# Reading an antibody interface on a (2Fe-2S)-binding protein

## The target and its site

The target is a bacterial (2Fe-2S)-binding protein, a member of a broad class that holds an iron-sulfur cluster through cysteines and typically carries electrons. The sequence used here may be one domain of a longer protein.

Target sequence: MRTYTVEVEGFEPFAIDEGAKLALAIERAGIDISHRCGGNARCTTCRVAFLSKEPPMGAKEHDCLEEDGVLGEFRLSCQIRADRDMRVRVLMRASEQGWDPGVELEP

The binder is an antibody Fv, a VH domain paired with a VL domain. Residues are numbered sequentially along each chain.

Starting design, VH and VL: VH: QVQLVQSGAEVKKPGASVKVSCKASGYTFTKSAMHWVRQAPGQGLEWIGKIKPKRGTTHFNQKFEDRATLTVDRSTSTVYMELSSLRSEDTAVYYCAKFESRSKRYWGQGTTVTVSS VL: DIQMTQSPSSLSASVGDRVTITCRTSGNIYNELAWYQQKPGKAPKLLIYNANKLADAVPSRFSGSGSGTDYTLTISSLQPEDFATYYCQHYLFVIWTFGGGTKVEIK

In silico complex, binder last:
Amino acid sequence: MRTYTVEVEGFEPFAIDEGAKLALAIERAGIDISHRCGGNARCTTCRVAFLSKEPPMGAKEHDCLEEDGVLGEFRLSCQIRADRDMRVRVLMRASEQGWDPGVELEP
Amino acid sequence: QVQLVQSGAEVKKPGASVKVSCKASGYTFTKSAMHWVRQAPGQGLEWIGKIKPKRGTTHFNQKFEDRATLTVDRSTSTVYMELSSLRSEDTAVYYCAKFESRSKRYWGQGTTVTVSS
Amino acid sequence: DIQMTQSPSSLSASVGDRVTITCRTSGNIYNELAWYQQKPGKAPKLLIYNANKLADAVPSRFSGSGSGTDYTLTISSLQPEDFATYYCQHYLFVIWTFGGGTKVEIK
Repeated sequence: MRTYTVEVEGFEPFAIDEGAKLALAIERAGIDISHRCGGNARCTTCRVAFLSKEPPMGAKEHDCLEEDGVLGEFRLSCQIRADRDMRVRVLMRASEQGWDPGVELEP
Repeated sequence: QVQLVQSGAEVKKPGASVKVSCKASGYTFTKSAMHWVRQAPGQGLEWIGKIKPKRGTTHFNQKFEDRATLTVDRSTSTVYMELSSLRSEDTAVYYCAKFESRSKRYWGQGTTVTVSS
Repeated sequence: DIQMTQSPSSLSASVGDRVTITCRTSGNIYNELAWYQQKPGKAPKLLIYNANKLADAVPSRFSGSGSGTDYTLTISSLQPEDFATYYCQHYLFVIWTFGGGTKVEIK
């Protein structure tokens, strides 16, 4: 199983398996990323900013961001499957909001 | 030039349904969500929900989820909002609206719906 | 969902006055806040987006400020055409929630 390194700004780096969902890996690393719609590309709370080269954007993520007028402003970590080392900033932490992270993410 | 043109005024009895149309032009219809907002006389703005025309995906204000339906006809670039089980408090002006970007908004002219016995 | 409280509900002012209107939210909305002006019989007009950015063709006497849960619209020198109702709106989660409105009337 090939692995990559994820670094979330302000946290210790962790490993992610190839093809694993970025949002879920961030949560499993103990980081309180928001995912209010459960990772369905509807709410945009799983926002990350890339500090490294961005992976390709899939059609579902692209259409969601475009249709809601925010294309190019951030990426949706719930729509990113690991294919490289990544450095990101989590833009919406549940603890900073005073709410729970949201609907359970699926693999 | 983006335009949102809505259907005309409606008068309905309690318990009926109303279907308001919003015809879009001047942009690629499937690339932008369409929102619906209402405003009762002398009251504030109230978001009803949105539809993403490409796949027909909807999201509603919980208050309206059981009574509101949003649909699209892609061949005519038209969104429809249907509200069922009407009550007198549903009397309002109903608007369709869209984001172009965070910096731009477009609104239809509004459709007055009057619910009276 | 994040609640919005707009105050005051109405105010009376004279031409030339400085007017401030506030909008408070039940959780952080990350500056995803707009201010609108509405005149009777008309659709709302966008004044401010992303908390503090002036929309196209809006006079510079309008400004937005604040962050987190507290936001303010300021009209630095009220003009006759500024007597209207003003609304804040958040668009966090790519849904729309409006404040209750503030009617600005001639003193």

Both the structures and the binding outcomes were computed, the outcomes being judged from the interfaces of predicted models; nothing was measured.

The site mixes charge with grease. Target helices supply a cluster of acids, Asp63, Glu66, Glu67 and Asp68, with Glu96 further along. Target loops supply the bases Arg36, Arg42 and Arg47, and the exposed side chains of Met92 and Trp99. In the starting model, VH lysines and arginines faced the acidic cluster, while VL covered Trp99, Met92 and the neighboring arginines.

## The CDR-L1 edge

The first candidate carried one mutation, VL Y30F, and it was predicted to render the binder neither more nor less potent at binding the target. VL Tyr30 lay against target Met92 and Gln97 and hydrogen-bonded to Glu96. Phe30 kept the two packing contacts and lost the hydrogen bond, so that bond probably contributed little. The starting design remained the current lead.

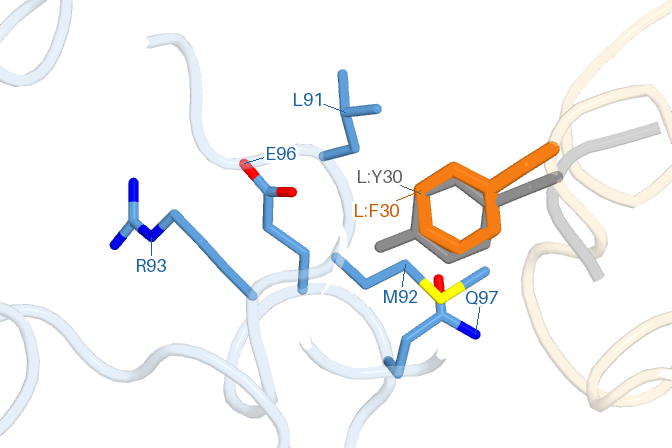
VL Y30F, with target residues Met92, Glu96 and Gln97 among those drawn; the old side chain is gray, the new one orange and the target blue. The close-ups each come from a single predicted structure, whose polar contacts are dashed; the text goes by what most predictions agree on, which may be fewer bonds.

## CDR-H2 and the CDR-L3 tip

The next candidate combined VH K52R, VH P53V and VL V94G. Versus the current lead, it was predicted to bind equally well. VH Arg52 kept the salt bridge to target Asp68 and added a side-chain hydrogen bond to the backbone of Arg42. Val53 gained a backbone hydrogen bond to Glu67. VL Gly94, however, gave up Val94's packing against Cys43 and Thr44. Gains and losses may have cancelled, but the combination cannot show which mutation did what. The lead did not change.

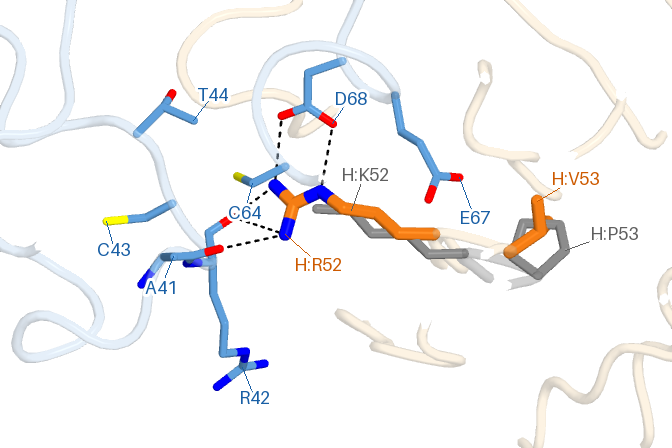
VH K52R and P53V, with target residues Arg42, Glu67 and Asp68 among those drawn.

Another candidate joined VH S32H, VH T57E and VL F93W. This variant was predicted to bind the target better, and it became the current lead. VH Thr57 had made no lasting contact; Glu57 formed a salt bridge with target Arg42, a sensible match of opposite charges. VL Trp93 held the same neighbors as Phe93, namely Arg36, Thr45 and Trp99, with a larger aromatic surface. VH His32 touched Glu66 and Glu67 only lightly. The credit has to be shared among the three.

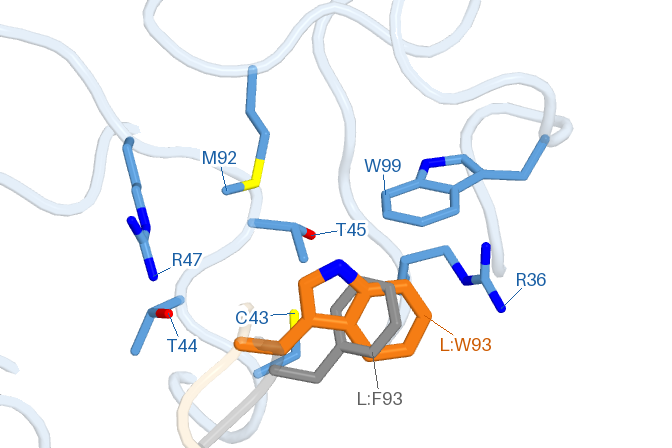
VL F93W, with target residues Arg36, Thr45 and Trp99 among those drawn.

## CDR-H1 position 33 and its surroundings

From that lead, a candidate took VH A33G, VH E57L and VL Y30A together. The interaction made by this variant was expected to lose strength against the current lead, which stayed in place. VH Gly33 preserved the backbone-to-backbone hydrogen bond with target Glu67. Leu57 lost the salt bridge to Arg42, and VL Ala30 lost most of Tyr30's contact with Met92 and Gln97 as well as its hydrogen bonds to Glu96 and Gln97. Leucine cannot pair with a charge and alanine is small, so either loss could have mattered.

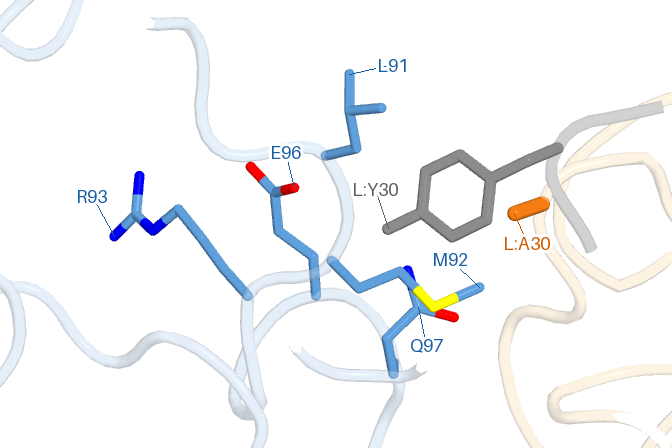
VL Y30A, with target residues Met92, Glu96 and Gln97 among those drawn.

VH A33K was then tried alone, and it was predicted to render the binder less potent at binding the target. Lys33 did find target Asp68, forming a salt bridge, but the backbone hydrogen bond to Glu67 disappeared, as did Glu57's salt bridge with Arg42. The new charge pair apparently did not repay those losses, perhaps because a long side chain fits poorly where alanine sat. Ala33 was retained.

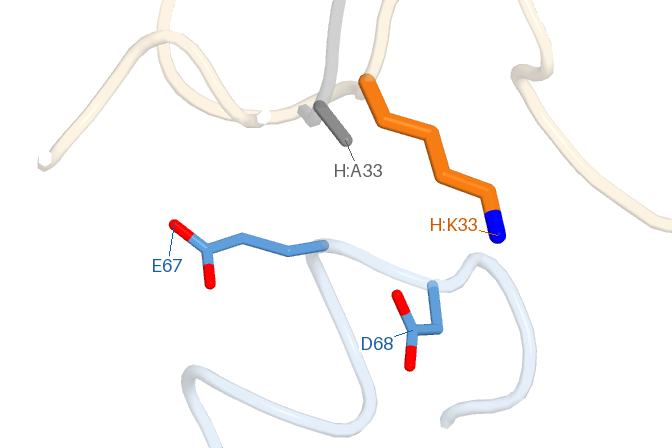
VH A33K, with target residues Glu67 and Asp68.

## The basic face of CDR-H2

A triple candidate brought VH T30H, VH K50Y and VH T58D. Versus the current lead, it was predicted to bind far worse. VH Lys50 had made a salt bridge to target Asp68; Tyr50 made no lasting contact. Thr58's backbone hydrogen bond to Arg42 was lost with Asp58, and VH Phe99 came away from Asp68 and Gly69. Position 30 grazed Glu67 before and after. Losing the lysine's charge is a plausible cause, though the three mutations came together. The lead stood.

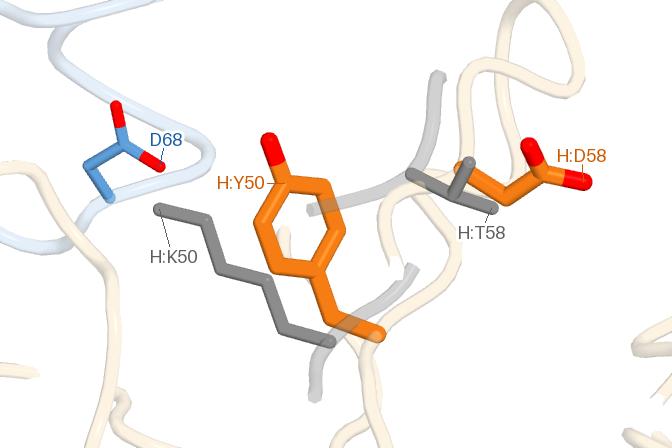
VH K50Y and T58D, with target residue Asp68.

VH R55W was a single mutation, and the variant was predicted to bind the target worse. Arg55 had formed a salt bridge with target Asp63, whereas Trp55 settled on nothing. A neutral ring cannot replace a positive charge beside an acid, which probably explains much of the drop. Arg55 stayed in the lead.

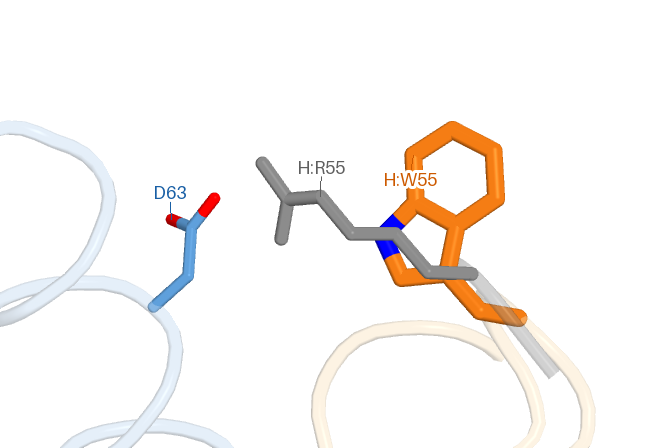
VH R55W, with target residue Asp63.

VH K52R returned, this time alone. The interaction made by this variant was predicted to gain strength over the current lead, and it was carried forward. Arg52 kept Lys52's salt bridge to target Asp68 and its contact with Glu67, and added packing on Arg42 plus a side-chain hydrogen bond to that residue's backbone. Arginine's larger, multiply bonding head group likely lets it serve both neighbors.

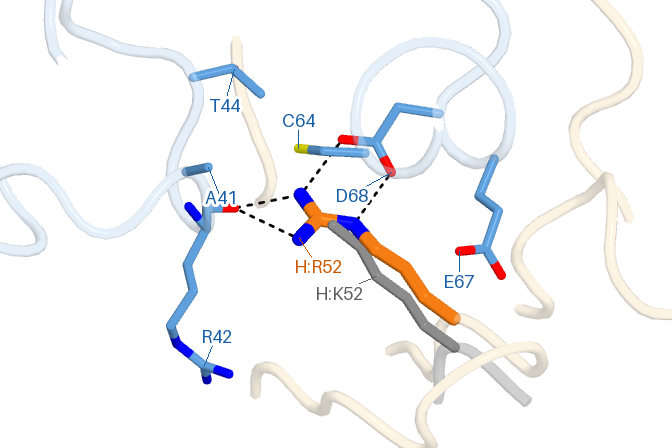
VH K52R, with target residues Arg42, Glu67 and Asp68 among those drawn.

The next candidate held VH T30N, VH K50R and VH P53N, and it was predicted to render the binder far less potent at binding the target. Arg50 kept the positive charge but not the salt bridge to target Asp68, making only slight contact with Arg42. Backbone hydrogen bonds from VH Lys54 to Glu67 and from Thr58 to Arg42 were also lost. Charge alone may not suffice at position 50, although the other two mutations cloud the point. The lead was unchanged.

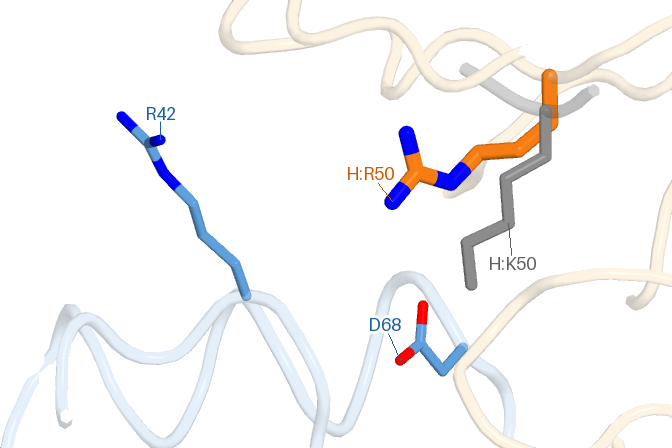
VH K50R, with target residues Arg42 and Asp68.

## The VL surface

Three VL mutations, Y30F, E32R and L92G, formed another candidate. Versus the current lead, it was predicted to bind far worse. VL Glu32 had paired with target Arg47; Arg32 reversed the charge and paired with Glu73 instead. Gly92 kept its backbone hydrogen bond to Arg47 but lost Leu92's packing on Met92. Phe30 lost the hydrogen bonds to Glu96 and Gln97. The damage cannot be assigned to one mutation, and all three were dropped.

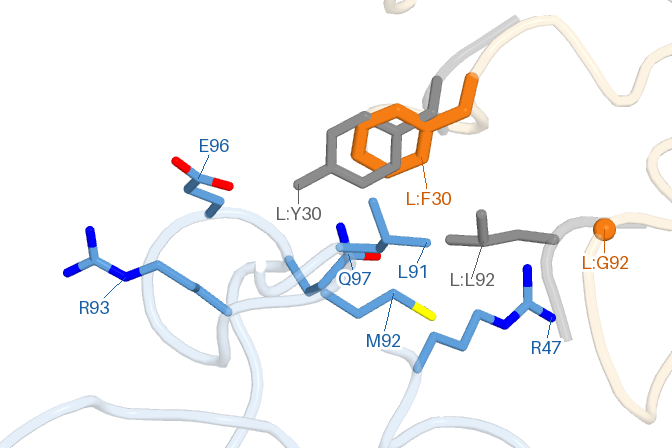
VL Y30F and L92G, with target residues Arg47, Met92, Glu96 and Gln97 among those drawn.

VL W93F reversed a single earlier change. The variant was predicted to bind the target worse, so Trp93 remained. Phe93 still covered target Arg36, Thr45 and Trp99 but no longer reached Cys43, and VL Leu92 lost its backbone hydrogen bond to Arg47. The smaller ring probably buries less of this patch.

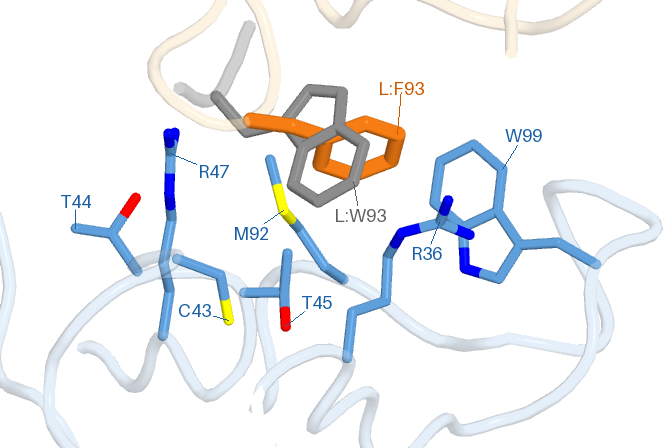
VL W93F, with target residues Arg36, Cys43, Thr45 and Trp99 among those drawn.

## CDR-H2 and its neighbors

VH K50Y was now tested by itself. The interaction made by this variant was expected to lose much of its strength against the current lead. The salt bridge from Lys50 to target Asp68 vanished, and the model could not place Tyr50 reliably against the target. With no other mutation present, the predicted loss traces to this position, most simply to the missing positive charge. Lys50 stayed.

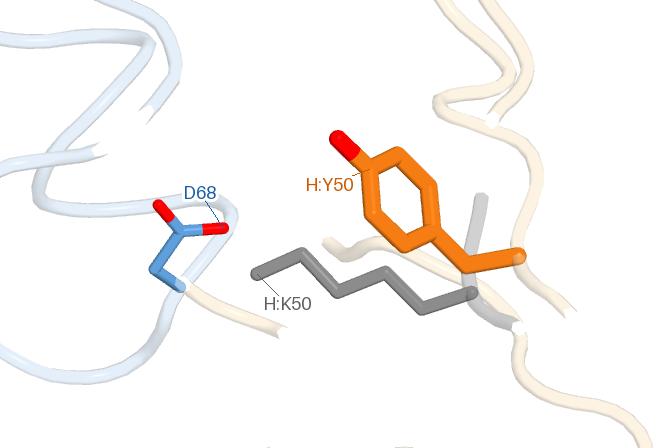
VH K50Y, with target residue Asp68.

A candidate with VH R52K, VH R102P and VH K104R followed, and it was predicted to render the binder less potent at binding the target. Lys52 kept the salt bridge to target Asp68 but lost the contacts with Arg42. Pro102 could not replace Arg102's salt bridge to Glu73, since proline carries no charge. Position 104 made no lasting contact in either form. The first two changes are both plausible contributors, and the lead was kept.

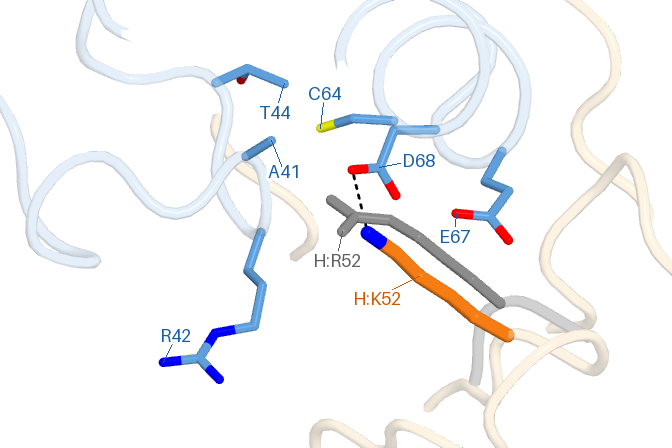
VH R52K, with target residues Arg42, Glu67 and Asp68 among those drawn.

VH T30S, VH K50R and VH T58I came next as a set. Versus the current lead, the set was predicted to bind far worse. Arg50's side chain hydrogen-bonded to the backbone of target Arg42 rather than pairing with Asp68, and Ile58 lost Thr58's backbone hydrogen bond to Arg42. New contacts from VH Lys31 to Glu66 and from Arg52 to Ala41 evidently did not compensate. The mutations remain entangled, and none was kept.

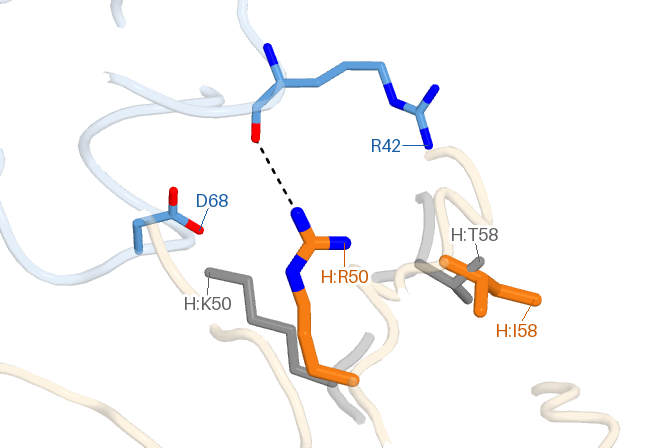
VH K50R and T58I, with target residues Arg42 and Asp68.

VH E57I was a single mutation, and the variant was predicted to bind the target worse. The contacts explain this only partly: in this lead's model Glu57 merely grazed target Ala41 and Arg42, while Ile57 packed against Arg42 more fully. An acid near a basic residue may still help in a way that a greasy side chain cannot. Glu57 was retained.

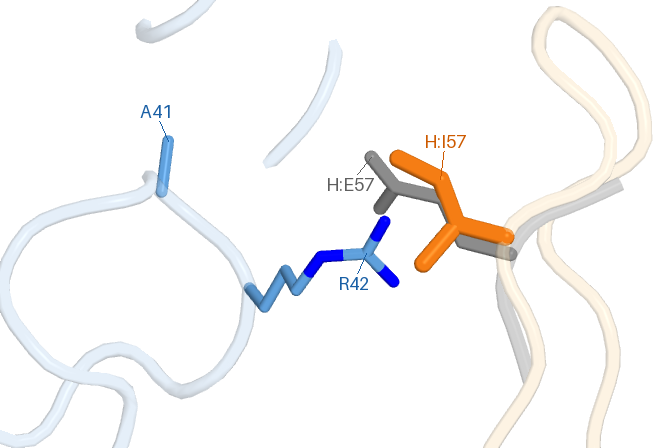
VH E57I, with target residues Ala41 and Arg42.

## CDR-L1 position 30

VL Y30Q replaced the aromatic ring with an amide. The interaction made by this variant was predicted to gain strength over the current lead, and it became the new lead. Tyr30 had hydrogen-bonded to target Glu96 and Gln97; Gln30 kept a bond to Gln97 and exchanged the other for a side-chain bond to the backbone of Leu91. A flexible polar side chain probably suits this edge.

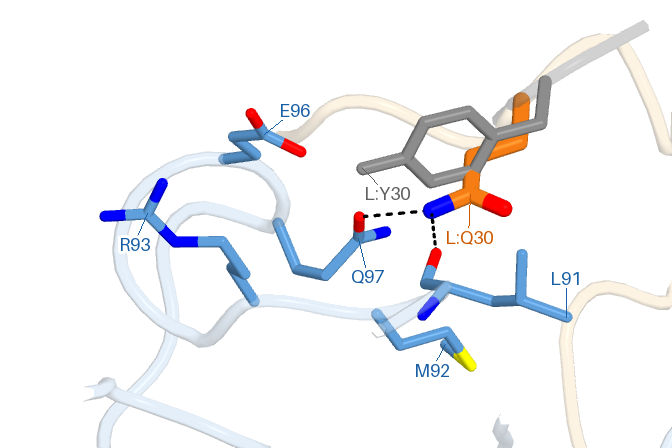
VL Y30Q, with target residues Leu91, Glu96 and Gln97 among those drawn.

## The overall best design

That last candidate was the overall best, predicted to bind far better than the starting design. It carries VH S32H, K52R and T57E, and VL Y30Q and F93W.

Final design, VH and VL: VH: QVQLVQSGAEVKKPGASVKVSCKASGYTFTKHAMHWVRQAPGQGLEWIGKIRPKRGETHFNQKFEDRATLTVDRSTSTVYMELSSLRSEDTAVYYCAKFESRSKRYWGQGTTVTVSS VL: DIQMTQSPSSLSASVGDRVTITCRTSGNIQNELAWYQQKPGKAPKLLIYNANKLADAVPSRFSGSGSGTDYTLTISSLQPEDFATYYCQHYLWVIWTFGGGTKVEIK

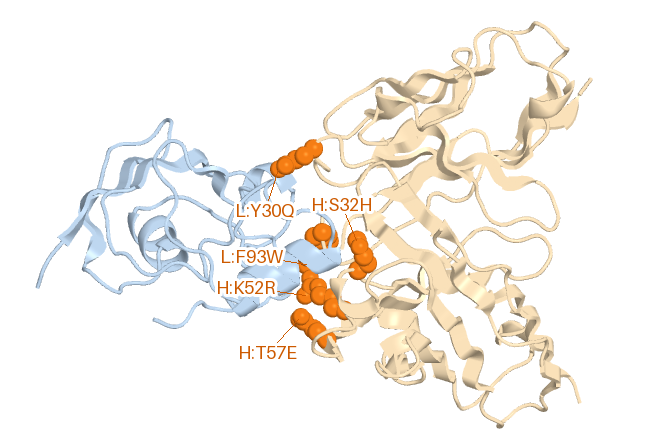
The whole final complex, with the target in pale blue, the binder in pale orange and the side chains that differ from the start as orange spheres.

## What this target wants from a binder

The predictions favor a basic CDR-H2 against the target's acidic helix. Position 50 wants lysine: tyrosine alone was predicted to be far worse, and arginine fared no better in two combinations. Position 52 favors arginine, which spans Asp68 and Arg42, and position 55 favors arginine over tryptophan beside Asp63. Position 57 favors glutamate near Arg42; isoleucine was worse alone, and leucine sat in a weaker combination.

Small alanine suits VH position 33, where lysine was predicted to cost binding. Thr58 and Arg102 look worth keeping, but their replacements were never tested alone.

On VL, position 93 favors a large aromatic, tryptophan over phenylalanine, against Arg36, Thr45 and Trp99. Position 30 favors glutamine; losing tyrosine's hydroxyl made no difference in the starting design, so the ring and its hydroxyl are not essential. Glu32 opposite Arg47 and Leu92 over Met92 also seem worth preserving, though their changes were tested only together.

The broad pattern to avoid is removing a charge that already has an opposite partner, or assuming that a new salt bridge will pay for contacts lost around it.